Biochemist: Which surface does this nanobody cover on its target, a glyoxalase/fosfomycin resistance/dioxygenase domain-containing protein?

The target is: MPVRHLSRVNAGARGRAGALTQGLAYADAASYPRPMAGPIPYLSFDGTARDALEHYREVFGGDVVLHTYAEFGRDDGPEGHIAHGALQGPVDVFASDAAPGEATLELRGILFSLLGASDPATLERWFAALAETGEVIDALALKPWGDHDGQVRDRFGVTRLIGYQGSRTLDDDRSAHSVTRH

The starting binder is: QVQLVESGGGLVQAGDSLRVSCAGSGFTSIPLTMGWFRQAPGKEREFVASILFQGLAKYADSVRGRFTISRDNAESMMYLQMNSLKPEDTAVYYCAASTLTPSDLEDEDLYDYWGQGTQVTVSS

Co-folded model of the target and the binder:
């Protein structure tokens, strides 16, 4: 029977010796507990669903799955447009290319939260990678309330809130009087 | 624990219709992909049809136009309505599911959960 005995592996290659991932085997994205599962966005594109999912794989890791209009016998759009696509991994995304008469994404006043979605180093890398071809709305930085967060709109118009809770540090409260931390 | 249980198989005559069902239980969320595979005596198991959670369906050429796959996500059920049955459709029909979207909907190795099968026999 086709029962896979292999657990899902999205750990990526941990090829660097001496890096945090090597010395702390569970410190990579695969070892961080994810927050309670939220809805998976299903994004509707105007012919760029493949490009978007491939970009997100480069940023977040995981596997891209693409099923075209042709595969489902659809003739209401180009054969190569995506009828259903998915990024399956640390950050799940569904996407498709709109058929005639269907809306495509227009996002205002919406942030997709990745707060606490991985370890801080990984969240910093994700932010930087999205920002490389996107727009930083709010830098990923320590905020007055003690957390790190930032906002980035990627080149496809999707805005994500990325951040993590501040850790207690001796640096923050060493300054002369107390080692107490918040 | 995930379980898939097929039902509705039986003996029918060529030209008849039959509906087989698959009841799922133990999933923490609906499976993203479900499918039907079949195995005739002495043959390898083959793809029949698959359906994604939103209703997109793919069919093997041998059944397209005669069979319809459907699912009821609220009841955790999947169905295969088989019309215009032929003796060549005689097989054990297996329900399968994946919690992911398989990269190849016809590849049985990408489905993680399987039922025990239900026998469909079509006499001439």
């Amino acid at each position: 029977m086709p029962v896979r005995h292999l657990s899902r592996v999205n750990a990526g290659a941990r090829g660097r010796a001496g890096a945090l991932t090597q010395g702390l085997a569970y410190a990579d994205a695969a070892s961080y507990p994810r927050p309670m599962a939220g809805p998976i966005p299903y994004l509707s594109f105007d012919g760029t669903a493949r490009d978007a999912l491939e970009h997100y794989r480069e940023v977040f890791g995981g596997d891209v799955v693409l099923h075209t209009y042709a595969e489902f016998g659809r003739d209401d759009g180009p054969e190569g447009h995506i009828a259903h696509g998915a990024l399956q991994g640390p950050v799940d995304v569904f996407a498709s290319d709109a058929a005639p008469g269907e809306a495509t994404l227009e996002l205002r006043g919406i942030l997709f939260s990745l707060l606490g979605a991985s370890d801080p180093a990984t969240l910093e890398r994700w932010f930087a990678a999205l920002a490389e071809t996107g727009e930083v709305i709010d830098a990923l930085a320590l905020k007055p309330w003690g957390d790190h967060d930032g906002q980035v709109r990627d080149r496809f118009g999707v805005t994500r809130l990325i951040g993590y809770q501040g850790s207690r540090t001796l640096d923050d409260d060493r300054s002369a009087h107390s080692v107490t931390r918040h | 624990q995930v379980q898939l249980v097929e039902s509705g198989g039986g003996l029918v005559q060529a030209g008849d219709s039959l509906r087989v069902s698959c009841a799922g239980s133990g999933f923490t969320s609906i499976p993203l992909t479900m499918g039907w595979f079949r195995q005739a005596p002495g043959k390898e198991r083959e793809f029949v049809a698959s359906i994604l959670f939103q209703g997109l369906a793919k069919y093997a050429d041998s059944v397209r136009g005669r069979f319809t796959i459907s699912r009821d996500n609220a009841e955790s059920m999947m169905y295969l309505q088989m019309n215009s049955l032929k003796p060549e459709d005689t097989a054990v029909y297996y329900c399968a599911a994946s919690t992911l979207t398989p990269s190849d909907l016809e590849d049985e190795d990408l489905y993680d959960y399987w039922g025990q099968g239900t026998q469909v026999t079509v006499s001439s």

Structural biologist: It covers strands bearing target Tyr42, Val65, His67, His84, Gln88 and Phe94, plus helical Glu71 and Phe72. Numbering runs sequentially along each chain, without an antibody scheme. All structures and outcomes here are computed, not measured.

Biochemist: Suppose the binder carries Gln54→Leu in CDR2. Does it become a poorer binder?

Structural biologist: Yes, it is predicted to be poorer. Glutamine hydrogen-bonds to target Tyr42 and His84. Leucine's side chain cannot, which probably explains the loss, and it only grazes target Pro2. The binder also shifts, losing packing against target Tyr42, Phe72 and Phe94 at other positions.

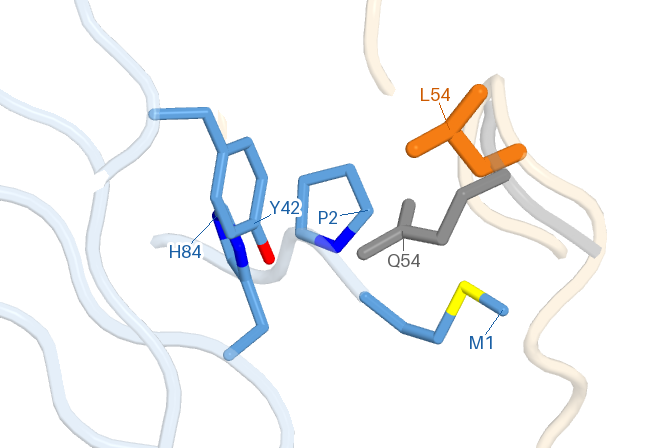
Gln54→Leu near target Pro2, Tyr42 and His84, with the old side chain gray, the new one orange and target residues blue. In every panel, a dashed line is a polar contact in that particular model; a bond that most other predictions lack is treated as absent in the text.

Biochemist: Is Leu105→Lys in CDR3 likely to gain or lose affinity?

Structural biologist: Likely to lose a great deal. Leucine rests against target His67 and Phe72, whereas the lysine candidate has no reliable binding position. Those rings plausibly suit a hydrophobic neighbour better than a partly buried charge.

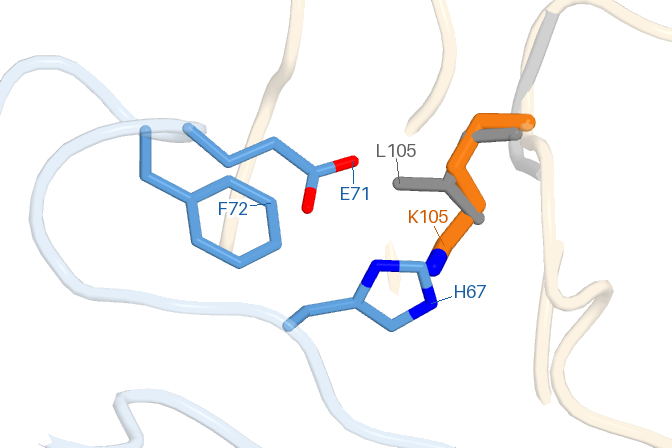
Leu105→Lys, overlaid on the earlier pose beside target His67, Glu71 and Phe72.

Biochemist: Is Ala57→Ser in CDR2 favourable or unfavourable for binding?

Structural biologist: Neither; the prediction is neutral. The pose moves, but both residues merely brush target Phe72, so the hydroxyl seems to add little. Neutral substitutions are not carried forward.

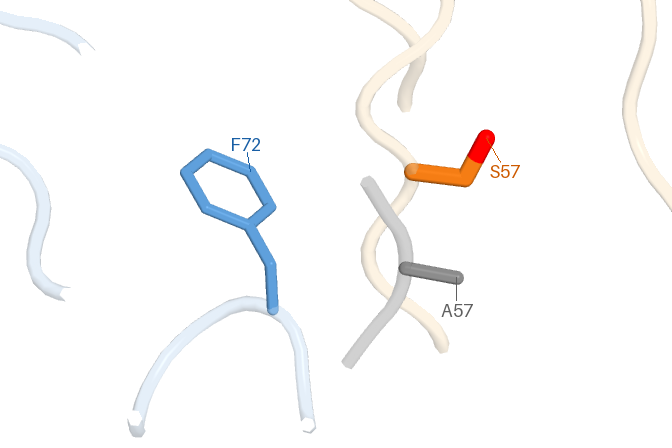
Ala57→Ser beside target Phe72.

Biochemist: Rank Lys58→Leu, Leu100→Thr and Leu105→Pro together against the working design. Which binds more strongly?

Structural biologist: The working design, by a wide predicted margin. Its CDR2 Lys58 forms a salt bridge with target Glu71, while Leu100 meets target Gln88 and Leu105 meets target His67 and Phe72. The candidate cannot be placed confidently. Lost charge pairing, reduced packing or proline's backbone constraint could each contribute.

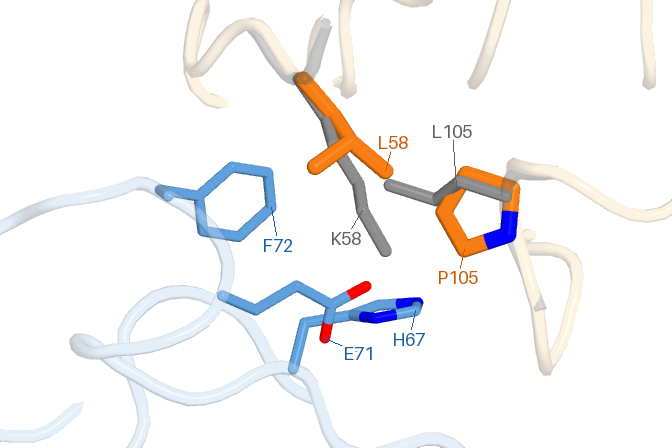
Lys58→Leu and Leu105→Pro, overlaid near target His67, Glu71 and Phe72.

Biochemist: Would Ala57→Leu, Thr101→Ser and Asp112→Tyr make a poorer binder?

Structural biologist: Yes, a far poorer one in the prediction, with no dependable pose. In CDR3, Thr101 contacts target Val65 and hydrogen-bonds to target His84, while Asp112 pairs with target Arg4. Serine removes a methyl group, tyrosine removes a charge and leucine adds bulk, but their effects cannot be separated.

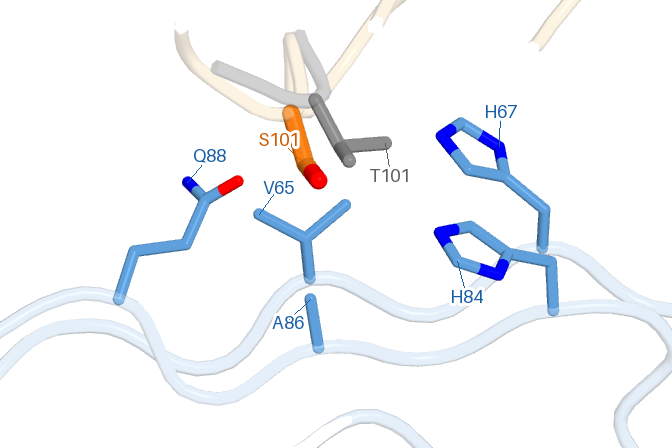
Thr101→Ser, overlaid near target Val65, His84 and Gln88.

Biochemist: Should Glu108→Met in CDR3 gain or lose affinity?

Structural biologist: Likely neither; affinity is expected to hold. Although the binder shifts, neither side chain keeps a steady contact with the target.

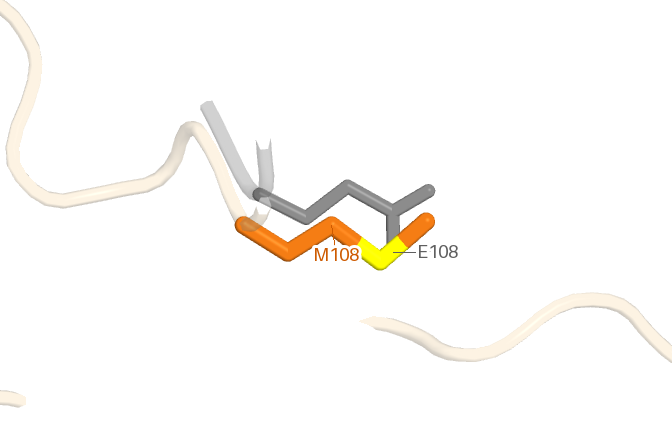
Glu108→Met, with no target residue close enough to draw.

Biochemist: Does Tyr111→Asn in CDR3 help or hurt binding?

Structural biologist: It is predicted to hurt badly, leaving no convincing pose. Tyr111 has no stable target contact, so the contacts don't explain this. Its ring might support the loop's shape.

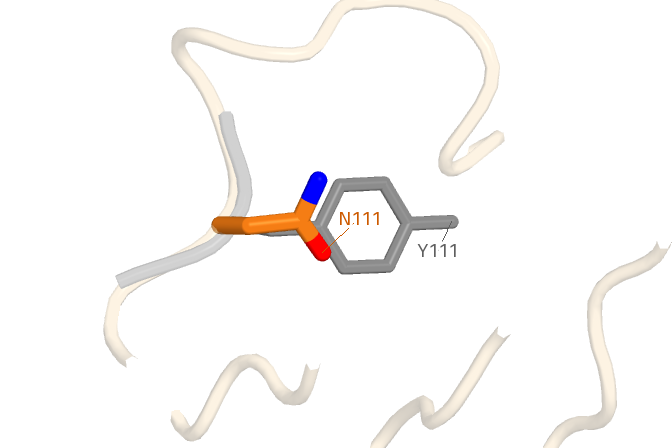
Tyr111→Asn, overlaid on the earlier pose with no target residue nearby.

Biochemist: Which binds more strongly, Thr101→Asn or the working design?

Structural biologist: Neither; they are modelled as equivalent. Asparagine keeps the hydrogen bond to target His84 and the backbone bond to Gln88. It trades packing on target Val65 and His84 for Ala86 and Gln88, adding another hydrogen bond to the latter, while binder Leu32 shifts off target Phe94. Gains and losses may cancel.

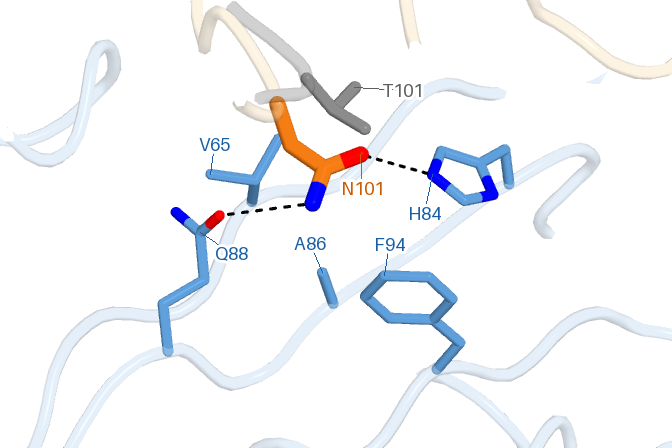
Thr101→Asn among target Val65, His84, Ala86 and Gln88, with the old binder superimposed.

Biochemist: Suppose Leu52→Thr, Ser103→Arg and Leu105→Phe are all present. Is binding poorer?

Structural biologist: Yes, predicted binding is much poorer. Both leucines lie against target Phe72, and CDR3 Ser103 skims target Val65 and His67. The candidate has no trustworthy placement. Disturbed packing around Phe72 is plausible, but no single substitution can be blamed.

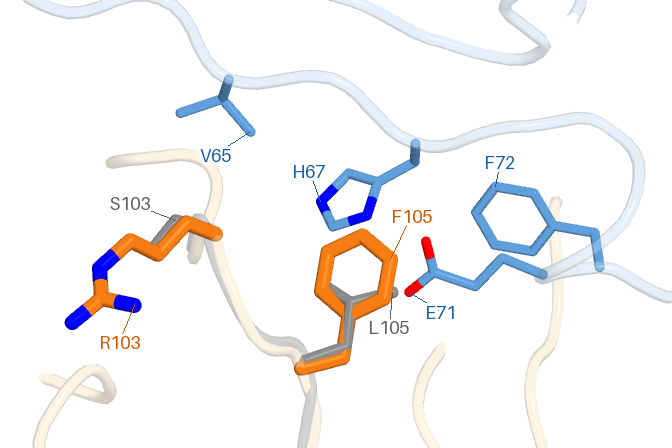
Leu105→Phe and Ser103→Arg, overlaid near target Val65, His67, Glu71 and Phe72.

Biochemist: Is Leu52→Phe in CDR2 likely to raise or lower affinity?

Structural biologist: Neither; computed binding stays about level. Phenylalanine retains leucine's contacts with target Phe72 and His84 and also reaches His67, but the pose adjusts and binder Thr101 loses its packing against His84. The larger ring seems tolerated without net benefit.

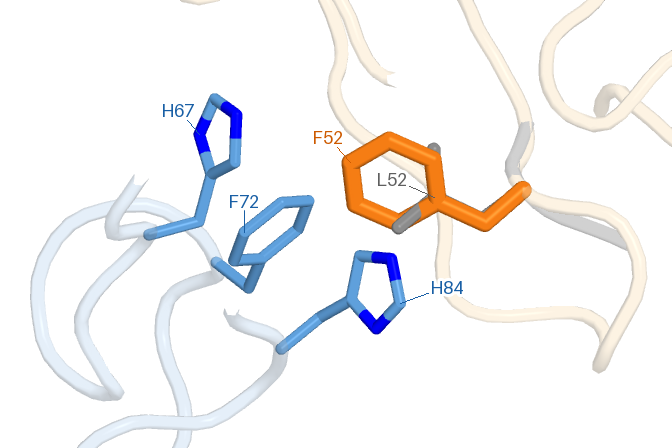
Leu52→Phe beside target His67, Phe72 and His84, with the old binder superimposed.

Biochemist: Is Leu32→Val in CDR1 favourable or unfavourable?

Structural biologist: Favourable in the prediction, so this becomes the working design. Leucine sits against target Phe94, whereas valine only lightly touches it and His84. Reduced contact doesn't itself explain a gain; perhaps the shorter side chain lets the binder settle better as it shifts.

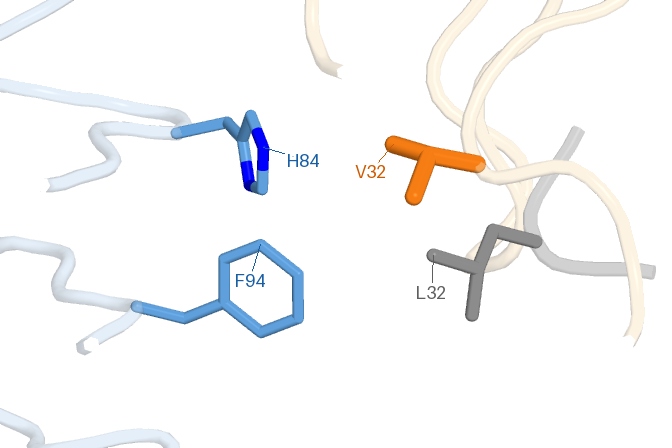
Leu32→Val beside target His84 and Phe94.

Biochemist: How does adding Gln54→Asn, Thr101→Ile and Leu110→Glu rank against that working design?

Structural biologist: The working design is predicted to bind far more strongly, and the candidate's pose is unresolved. Gln54 and Thr101 both hydrogen-bond to target His84, so shortening one and removing the other's hydroxyl could undo that arrangement. Leu110 in CDR3 has no persistent target contact. None of the three is isolated here.

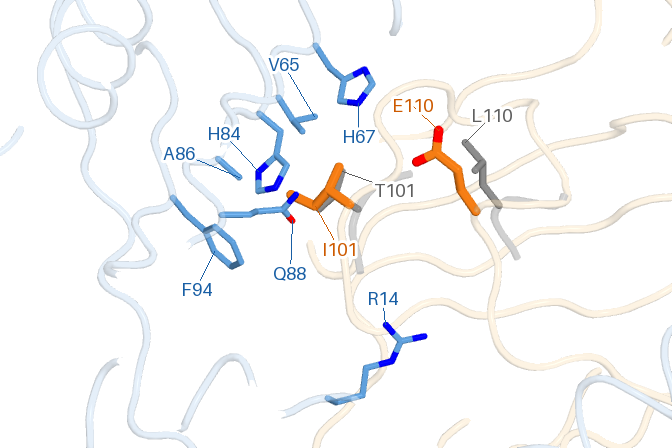
Thr101→Ile and Leu110→Glu with target Arg14, Val65, His84 and Gln88.

Biochemist: With Gln54→Gly, Ser103→Tyr and Asp112→Thr, would the binder be poorer?

Structural biologist: Yes, it is expected to be far poorer. The pose changes, and glycine gives up the hydrogen bonds to target Tyr42 and His84. Tyrosine leans on target Val65, as Ser103 now does, and position 112 has no steady contact in either design. Losing Gln54 is the likeliest cause, though unproven.

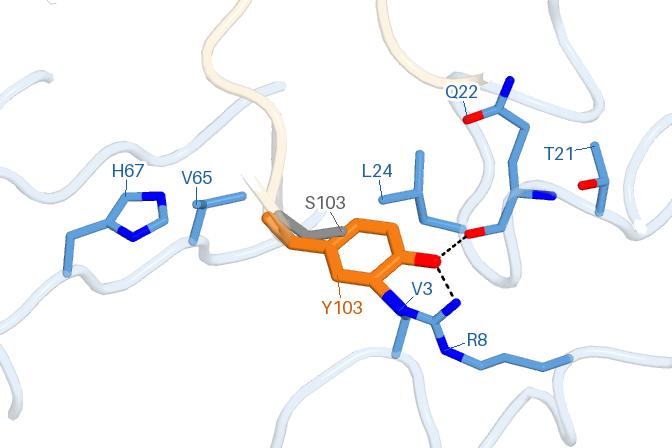
Ser103→Tyr with target residues including Val65 and His67, and the old binder superimposed.

Biochemist: Would Thr101→Leu, Ser103→Glu and Glu108→Pro gain or lose affinity?

Structural biologist: They are predicted to lose it. In a shifted pose, leucine extends its packing to target His67 and Gly85 and keeps the backbone bond to Gln88, but lacks the hydrogen bond to His84. Glu103 barely reaches target Val65, and position 108 still makes no lasting contact. Extra packing may not repay the lost bond, though the other substitutions could matter too.

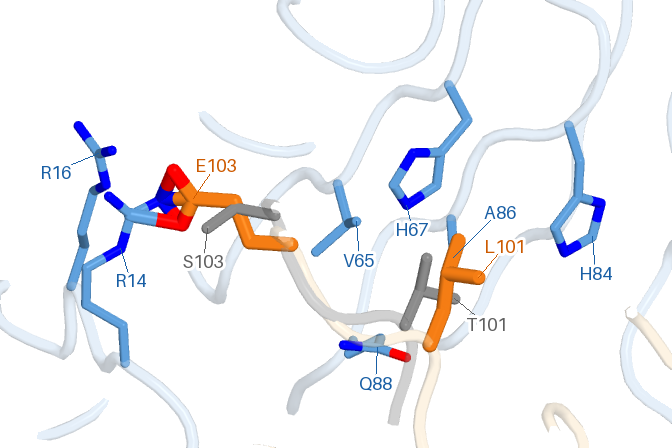
Thr101→Leu and Ser103→Glu near target Val65, His67, His84 and Gln88.

Biochemist: Are Val32→Glu, Ser103→Gln and Leu110→Glu together favourable or unfavourable?

Structural biologist: Favourable, as modelled, and all three are kept. With the pose adjusted, Glu32 packs against target Phe94, which valine only grazes. Gln103 keeps contact with target Val65 and adds a hydrogen bond to the backbone of Val64, plausibly through its longer reach. Position 110 still has no steady partner. The credit belongs to the combination.

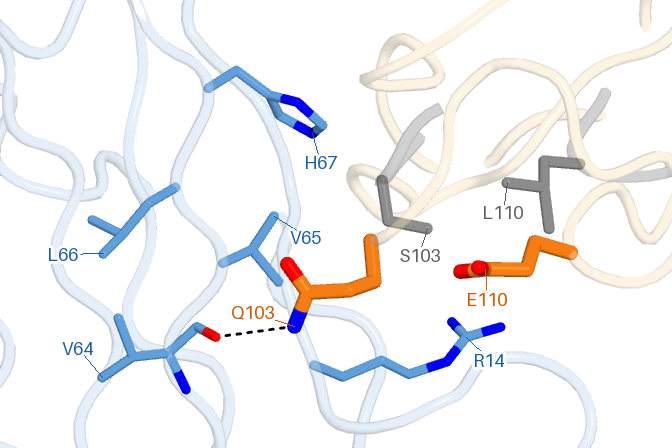
Ser103→Gln and Leu110→Glu with target Arg14, Val64, Val65 and His67.

Biochemist: Which design is best overall?

Structural biologist: That one, carrying Leu32→Glu, Ser103→Gln and Leu110→Glu relative to the start. Its predicted binding is far better than the starting binder's, and its interface is confidently modelled.

Its sequence is: QVQLVESGGGLVQAGDSLRVSCAGSGFTSIPETMGWFRQAPGKEREFVASILFQGLAKYADSVRGRFTISRDNAESMMYLQMNSLKPEDTAVYYCAASTLTPQDLEDEDEYDYWGQGTQVTVSS

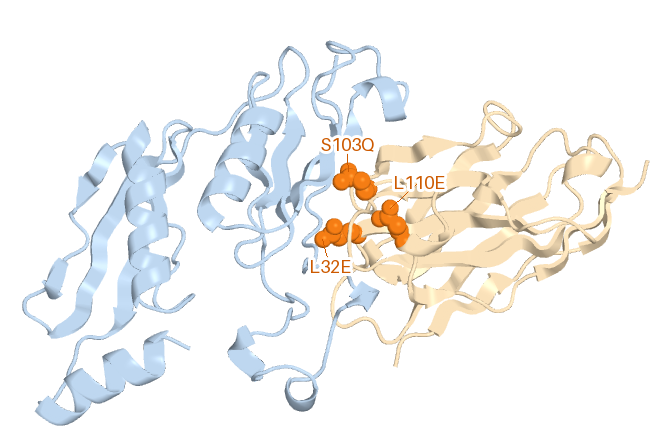
The final complex, with the target pale blue, the binder pale orange and side chains that differ from the start as orange spheres.

Biochemist: What does this target want from a binder?

Structural biologist: The predictions favour hydrogen-bonding partners for target Tyr42 and His84: glutamine at binder position 54, and threonine or asparagine at 101. Around them, binder Phe53 covers target Tyr42, His84 and Phe94, binder Leu52, Leu56 and Leu105 give target Phe72 hydrophobic company, and binder Lys58 pairs with target Glu71. Position 52 also accepts phenylalanine. At 32, valine is favoured over leucine, and glutamate does better still when combined with Gln103 and Glu110.

They argue against leucine at 54, lysine at 105 and, less directly, purely hydrophobic residues at 101. They also favour keeping binder Tyr111, even though it makes no steady contact with the target.